The target is a ubiquitin-like domain-containing protein from Aphanomyces astaci.

Target sequence: MFRVRVASTEIAVPLPPDASLTAGFVKQFVVESNLEIDVLPSQLRLIVKGKILADDDVVDATQTAAAPAVMHILPSEHEIQSMLAREAEAKRIHDIR

Starting binder sequence: SNKLSKEEERALKRIYGYAYMLVQMIKEGSEEAKEELKNLLERVKDNDIAKEIVIALIKELMQ

This is the structural model for those sequences.
């Protein structure tokens, strides 16, 4: 199985029969697994041996034999827009003085 | 100043963690991480807090 760590949780991703395991499959499995992660696959970045994998990149279980691969979660577009709105308001308050 | 919401704190932690990893990868010679860091900066360019976090990590790289 391909092992991946996301936040503090390690997830074991089963190898598909008769097909190559892709980074996109791993991301989809992580989103669909029973994790407390409410994210989209497009927010995930899979890093294996210092490489940031594209969804079509093939992976295999031997790459995670010694340690799990690392998966990072990026903020959603909504979270970024929320931060932009707050900063704009803070700047207006500051400028009033 | 305004207090950050939990959602904003989570977004900043996610930005920091990913940017930190990208900087370490760049120190190890990753050209791919350079491009990804540019993409991250583009996504947060209009947010001063997030942009300054990324810039501070880049300055660490130059040391």
């Amino acid at each position: 199985m391909f092992r991946v760590r996301v936040a503090s949780t390690e997830i074991a991703v089963p190898l598909p029969p008769d097909a190559s395991l892709t980074a996109g499959f791993v991301k989809q499995f992580v989103v669909e697994s029973n994790l407390e992660i409410d994210v989209l696959p497009s927010q995930l970045r899979l890093i294996v041996k210092g490489k940031i994998l594209a969804d079509d990149d093939v992976v295999d279980a031997t790459q995670t034999a010694a340690a799990p691969a690392v998966m990072h979660i990026l903020p959603s577009e909504h979270e970024i827009q929320s931060m932009l709105a707050r900063e704009a308001e803070a700047k207006r308050i500051h400028d009033i003085r | 100043s305004n207090k950050l919401s939990k959602e904003e704190e989570r977004a900043l932690k996610r930005i920091y963690g990913y940017a930190y990893m990208l900087v370490q990868m760049i120190k190890e010679g990753s050209e791919e991480a350079k491009e990804e860091l540019k993409n991250l900066l583009e996504r947060v360019k209009d947010n001063d807090i997030a942009k300054e976090i990324v810039i501070a990590l880049i300055k660490e790289l130059m040391q």

All structures and binding outcomes here are computer predictions, not measurements.

## Mutant 1: Arg14 and Arg43

The binder takes lysine in place of both Arg14 and Arg43. Arg14, in helix 1, lies against the target's Ile73, Leu74 and Pro75 and pairs with its Glu79. Arg43, in helix 2, hydrogen-bonds to the target's Pro75 backbone and pairs with its Glu77.

Against the starting sequence, which remains the working design, predicted binding is worse. Lys14 loses the target's Leu74, while Lys43 gives up arginine's polar contacts and sits near the target's Arg45. Preserving charge alone seems insufficient.

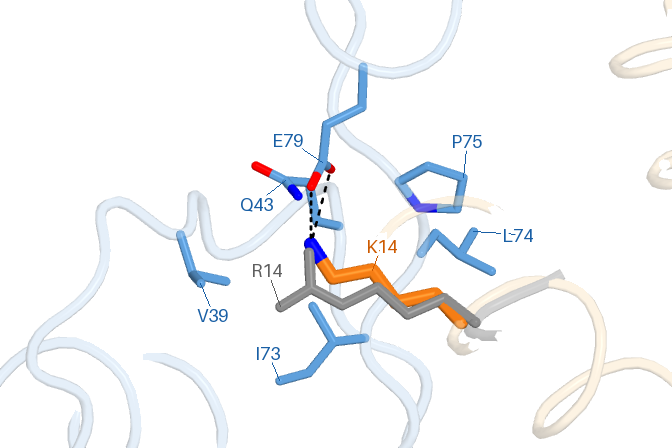
Lysine in place of Arg14 near target Ile73, Pro75 and Glu79, with the old side chain gray, the new one orange and target residues blue. Here and below, any dashes link polar atoms that lie close in one sampled model; the text counts only contacts that most of the models share.

## Mutant 2: Glu7 and Leu22

Leucine goes in place of Glu7, which hydrogen-bonds to the target's His78, and histidine in place of Leu22, which grazes the target's Ile52.

Think of this as a large predicted downgrade to binding, and the pair is dropped. No reliable complex emerges. A lost hydrogen bond or a polar ring disturbing the binder's own packing could be responsible.

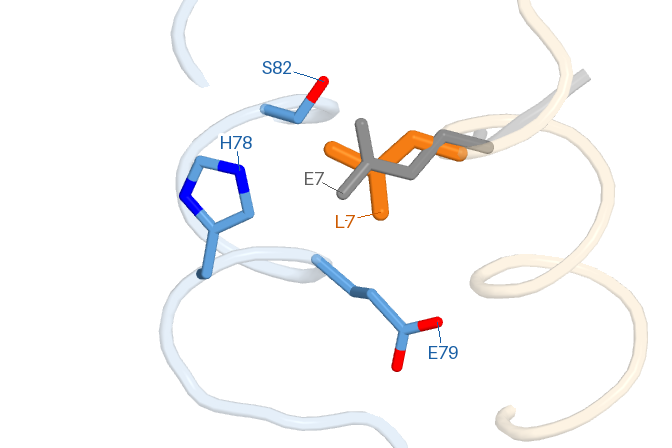
Leucine in place of Glu7, near target His78 and Glu79.

## Mutant 3: Ile15 and Arg43

This mutant has alanine in place of Ile15 and tyrosine in place of Arg43. Both original residues contact the target's Pro75.

The predicted outcome is a large loss of binding, so neither stays. The binder's placement becomes uncertain, perhaps because alanine is too small to cover the proline ring, though tyrosine may share the blame.

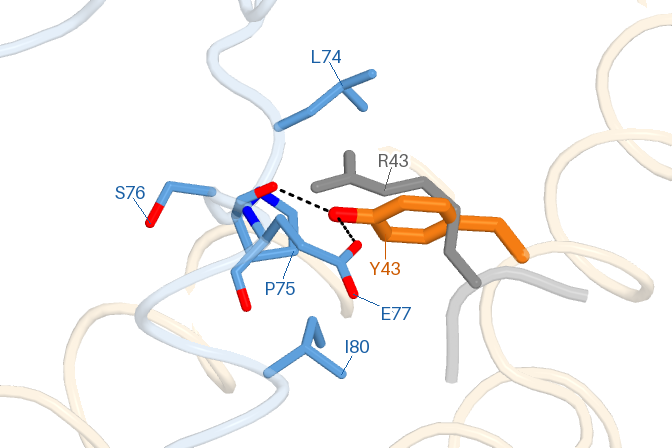
Tyrosine in place of Arg43, near target Pro75, Glu77 and Ile80.

## Mutant 4: Tyr18 and Glu32

Phenylalanine goes in place of Tyr18, which rests on the target's Arg45, His72 and Leu74. Valine goes in place of Glu32, which touches the target's Ile52 and hydrogen-bonds to its backbone.

The predicted effect is weaker binding, and the working design stands. Phe18 keeps tyrosine's packing and adds a backbone hydrogen bond with the target's His72. Val32 cannot make glutamate's hydrogen bond, which is the more visible cost.

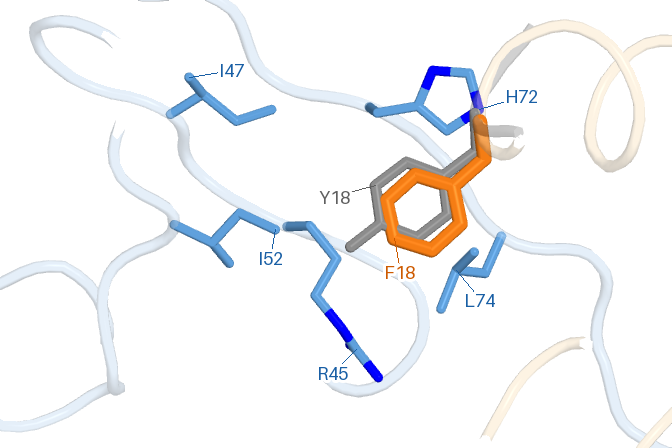
Phenylalanine in place of Tyr18, near target Arg45, His72 and Leu74.

## Mutant 5: Ala11 and Glu32

Glutamate goes in place of Ala11, which nestles against the target's Glu79 and Met83, and lysine in place of Glu32, the partner of the target's Ile52 backbone.

Compared with the working design, predicted binding is far worse, and both are discarded. No dependable pose is found. Glu11 may crowd and repel the target's Glu79, and lysine cannot accept a hydrogen bond.

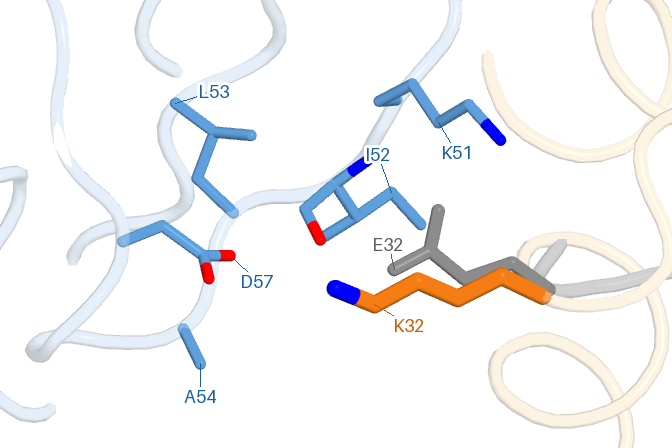
Lysine in place of Glu32, overlaid on the earlier pose near target Lys51 and Ile52.

## Mutant 6: Glu7 and Arg43

The binder takes histidine in place of Glu7, which bonds to the target's His78, and serine in place of Arg43, which reaches the target's Pro75 and Glu77.

Count this as a predicted downgrade, also set aside. His7 only brushes the target's Glu79 and Ser43 its Ile80, so polar contacts seem to be lost without replacement.

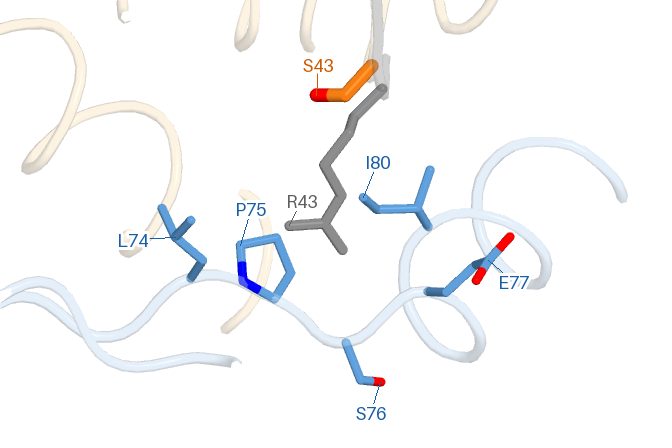
Serine in place of Arg43, near target Pro75, Glu77 and Ile80.

## Mutant 7: Arg14 and Asn47

Valine goes in place of Arg14, which spans the target's Ile73 to Pro75 and its Glu79. Lysine goes in place of Asn47, a loop residue hydrogen-bonded to the target's Met83 backbone and Glu87.

The result is a predicted loss of binding, and neither is kept. Val14 retains only the target's Leu74 and Pro75, and Lys47 touches only its Leu84. Either thinned patch could explain the loss.

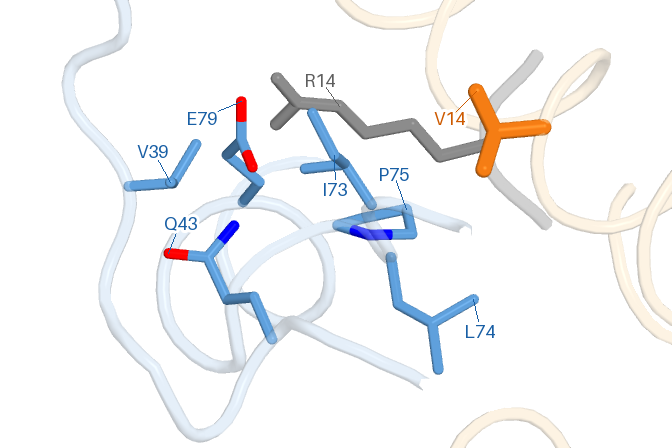
Valine in place of Arg14, near target Ile73, Leu74 and Pro75.

## Mutant 8: Glu32 and Ile49

Leucine goes in place of both Glu32, bonded to the target's Ile52 backbone, and Ile49, a helix 3 residue that skims the target's Glu87.

Binding is expected to weaken, leaving the working design unchanged. Leu49 stays peripheral, while Leu32 touches the target's Ile52 without the hydrogen bond. As with valine, nonpolar contact alone appears inadequate here.

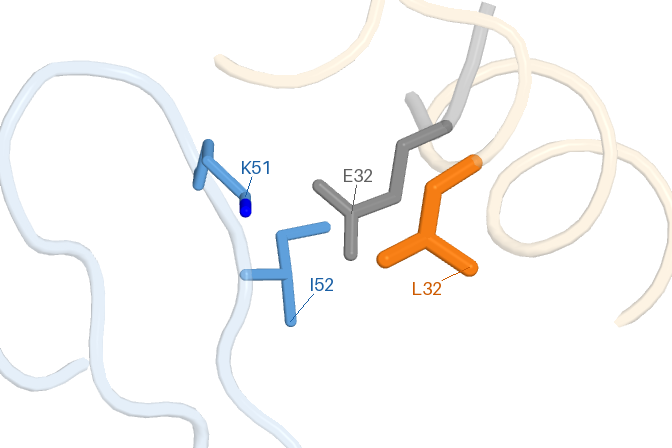
Leucine in place of Glu32, near target Lys51 and Ile52.

## Mutant 9: Arg10 and Arg43

Glutamate goes in place of Arg10, which pairs with the target's Glu79, and tryptophan in place of Arg43, which contacts the target's Pro75 and Glu77.

The mutant is predicted to bind about as well as the working design and is not adopted. Glu10 makes no lasting contact, but Trp43 covers the target's Leu74, Pro75 and Ile80 and hydrogen-bonds to its Glu77. That broad ring may offset the lost salt bridges.

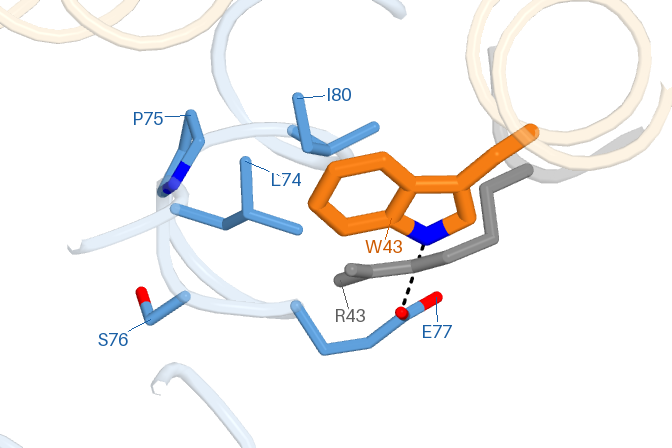
Tryptophan in place of Arg43, near target Leu74, Pro75, Glu77 and Ile80.

## Mutant 10: Tyr18 and Glu36

Isoleucine goes in place of Tyr18, which covers the target's Arg45, His72 and Leu74. Tryptophan goes in place of Glu36, which pairs with the target's Arg45 and touches its Ile52.

Think of the pair as a major predicted downgrade, and it is dropped. No convincing complex forms, plausibly because the target's Arg45 loses its aromatic neighbor and its countercharge together.

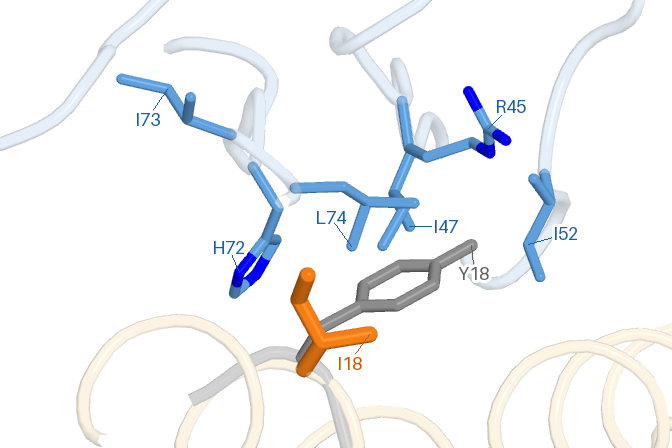
Isoleucine in place of Tyr18, overlaid on the earlier pose near target Arg45, His72 and Leu74.

## Mutant 11: Glu8 and Asp46

Aspartate goes in place of Glu8, which lies against the target's Met83 and forms a salt bridge with its Arg86. Histidine goes in place of Asp46, a loop residue just reaching the target's Leu84 and Glu87.

The predicted outcome is a large gain in binding, and this becomes the working design. Asp8 keeps glutamate's contacts, His46 settles on the target's Leu84, and the binder's Ile49 gains a backbone hydrogen bond to the target's Glu87. Removing an acid near that glutamate may help, but the substitutions cannot be credited separately.

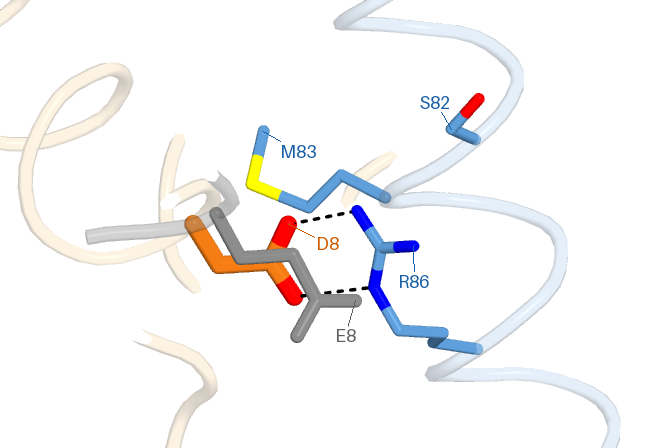
Aspartate in place of Glu8, near target Met83 and Arg86.

## Mutant 12: Glu32 and Asn47

Glutamine goes in place of Glu32, the partner of the target's Ile52 backbone. Valine goes in place of Asn47, which now bonds to the target's Ile80 backbone and touches its Met83 and Leu84.

The predicted effect is stronger binding, and both join the working design. Gln32 preserves the hydrogen bond without a charge. Val47 gives up its hydrogen bond but keeps the packing, and a nonpolar side chain probably suits that greasy patch.

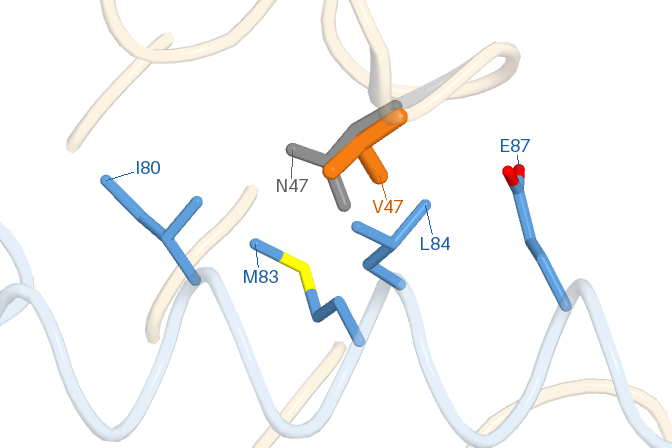
Valine in place of Asn47, near target Ile80, Met83 and Leu84.

## Mutant 13: Asp8 and Val47

Asparagine goes in place of Asp8, which pairs with the target's Arg86, and threonine in place of Val47, which rests on the target's Met83 and Leu84.

Relative to the working design, predicted binding is worse, so both revert. Asn8 loses the target's Arg86 and Thr47 its Met83. Shapes hardly change, suggesting that the missing charge, the added hydroxyl or both matter.

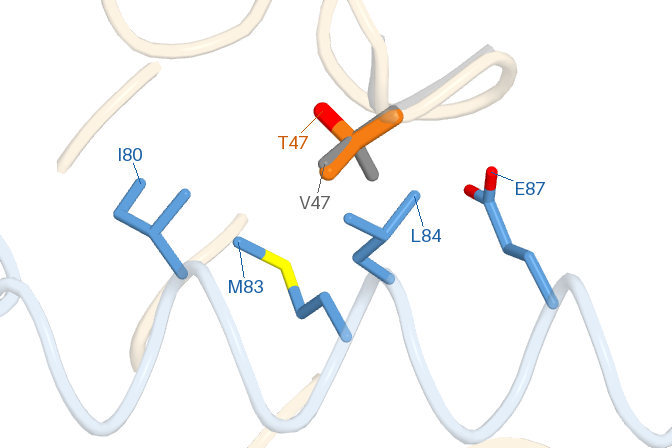
Threonine in place of Val47, near target Met83 and Leu84.

## Mutant 14: Tyr18 and Arg43

Valine goes in place of Tyr18, which lies on the target's Arg45, His72 and Leu74. Lysine goes in place of Arg43, which contacts the target's Pro75, Glu77 and Ile80.

Read this as a predicted downgrade, not carried forward. Val18 no longer reaches the target's Arg45, and Lys43 retains only its Ile80. Valine is probably too small to stand in for the ring, though lysine may contribute.

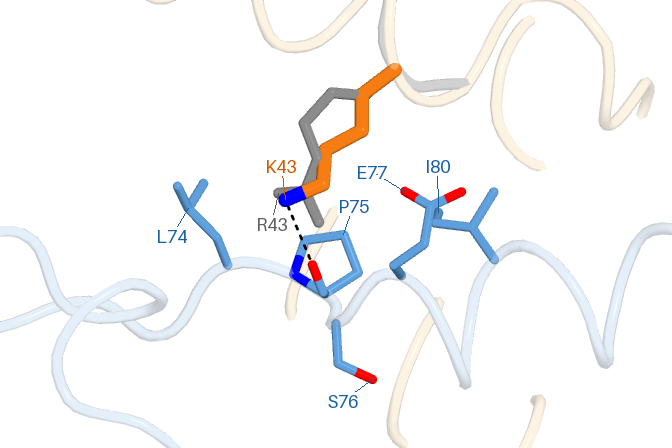
Lysine in place of Arg43, near target Pro75, Glu77 and Ile80.

## Mutant 15: Arg14 and Tyr20

Glutamine goes in place of Arg14, which now touches the target's Ile73 and pairs with the target's Glu36. Lysine goes in place of Tyr20, which has no persistent target contact.

The outcome is a predicted gain in binding, and the working design takes both. Gln14 lies against the target's Ile73 and Leu74, while Lys20 stays off the interface. A salt bridge at position 14 seems dispensable, but the contacts do not clearly explain the gain.

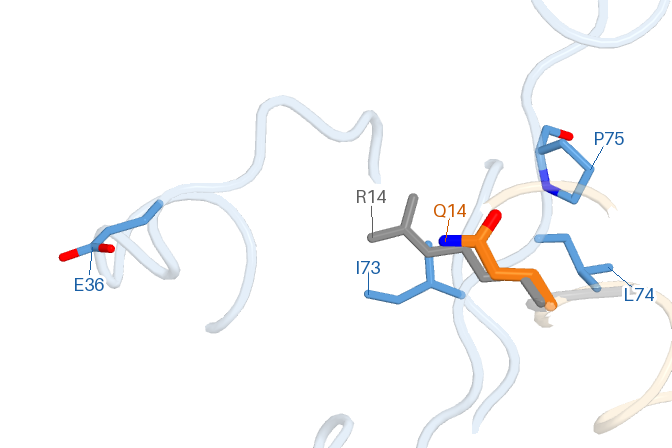
Glutamine in place of Arg14, near target Glu36, Ile73 and Leu74.

## Mutant 16: Ser5 and Ile15

Glutamate goes in place of Ser5, which grazes the target's Arg86, and tryptophan in place of Ile15, which sits on the target's Pro75.

Binding is expected to become much weaker, and neither is retained. Glu5 finds no partner. Trp15 still meets the proline, but the binder's Gln14 and Asp48 lose packing on the target's Leu74 and Glu87, respectively. The bulky ring may wedge the surfaces apart.

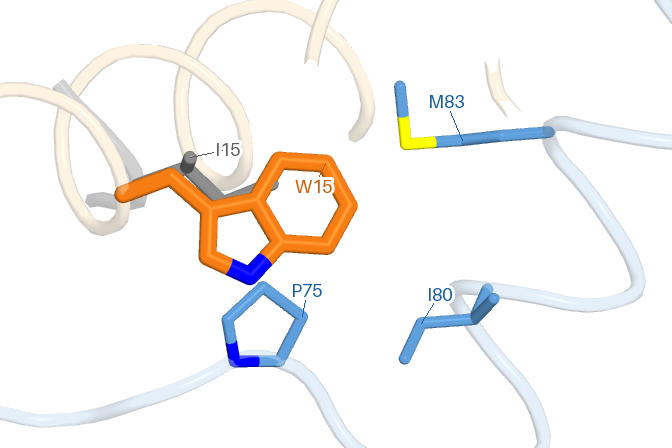
Tryptophan in place of Ile15, near target Pro75, Ile80 and Met83.

## Mutant 17: Met25 and Arg43

Alanine goes in place of Met25, which touches the target's Gly50 and Ile52. Lysine goes in place of Arg43, which contacts the target's Pro75 backbone and Ile80, close to its Arg45.

Predicted binding is about equal to that of the working design, which stands. Ala25 loses contact, while Lys43 keeps the hydrogen bond and packing. Methionine seems to add little, and lysine's earlier losses may owe something to the accompanying substitutions.

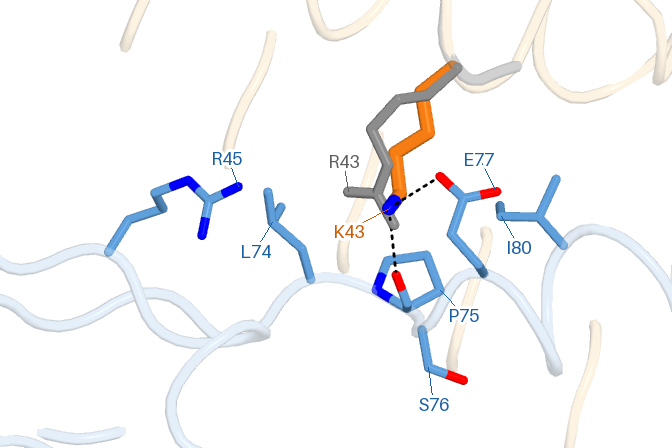
Lysine in place of Arg43, near target Arg45, Pro75 and Ile80.

## Mutant 18: Gln32 and Glu36

Phenylalanine goes in place of Gln32, bonded to the target's Ile52 backbone, and tyrosine in place of Glu36, paired with the target's Arg45.

Consider this a steep predicted downgrade, and both are dropped. No trustworthy pose remains. The rings probably remove useful polar contacts and crowd the target's Ile52.

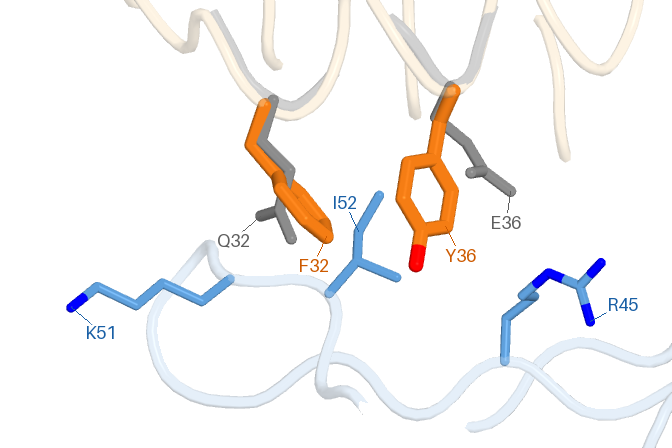
Phenylalanine in place of Gln32 and tyrosine in place of Glu36, overlaid on the earlier pose near target Arg45, Lys51 and Ile52.

## Mutant 19: Ala11 and Val44

Threonine goes in place of Ala11, now against the target's Pro75, and proline in place of Val44, a helix 2 residue that brushes the target's Ile80.

The predicted result is a large loss of binding, so neither stays. Thr11 adds contact with the target's Met83, but Pro44 makes none, and the binder's Arg43 loses its bond to the target's Pro75. Proline may distort the helix, and threonine may crowd the interface.

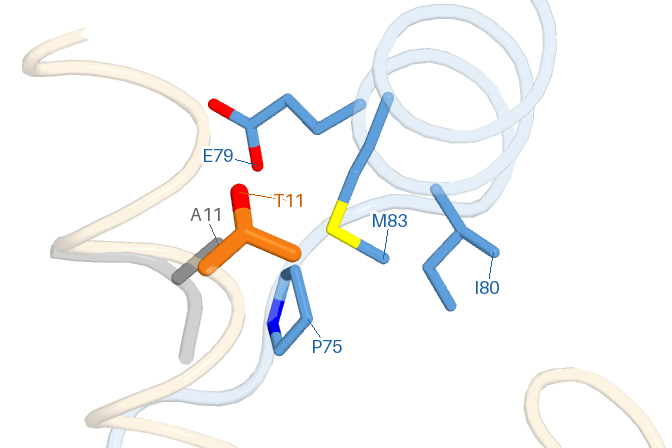
Threonine in place of Ala11, near target Pro75 and Met83.

## What the target wants

The best design is mutant 15, carrying Asp8, Gln14, Lys20, Gln32, His46 and Val47. Its modelled interface is confident, and its predicted binding is far better than the start's.

Final binder sequence: SNKLSKEDERALKQIYGYAKMLVQMIKEGSEQAKEELKNLLERVKHVDIAKEIVIALIKELMQ

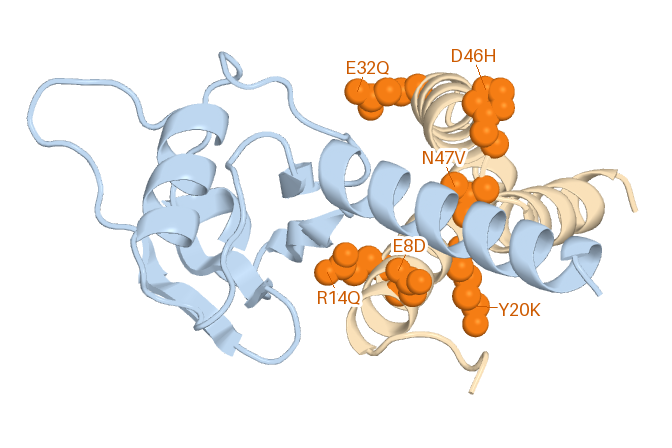
The final complex, with the target pale blue, the binder pale orange and side chains that differ from the start as orange spheres.

Every substitution came paired, so advice on single positions is inference. In helix 1, the predictions favor an acid at binder position 8 for the target's Arg86, a small Ala11 and a mid-sized Ile15 against its Pro75, and Gln14 along its Ile73 and Leu74. They also favor keeping Tyr18 over the target's Arg45, His72 and Leu74.

In helix 2, they favor glutamine or glutamate at 32 for the target's Ile52 backbone, and Glu36 for its Arg45. Position 43 can accommodate arginine, tryptophan or sometimes lysine against the target's Pro75 and Ile80. In the following loop, His46 on the target's Leu84 and Val47 on its Met83 and Leu84 are preferred. Binder positions 10 and 25 appear more forgiving.

The predictions argue against enlarging binder position 11, greatly resizing 15, removing the ring at 18, placing nonpolar residues or lysine at 32, aromatics at 36, proline at 44, and lysine or threonine at 47.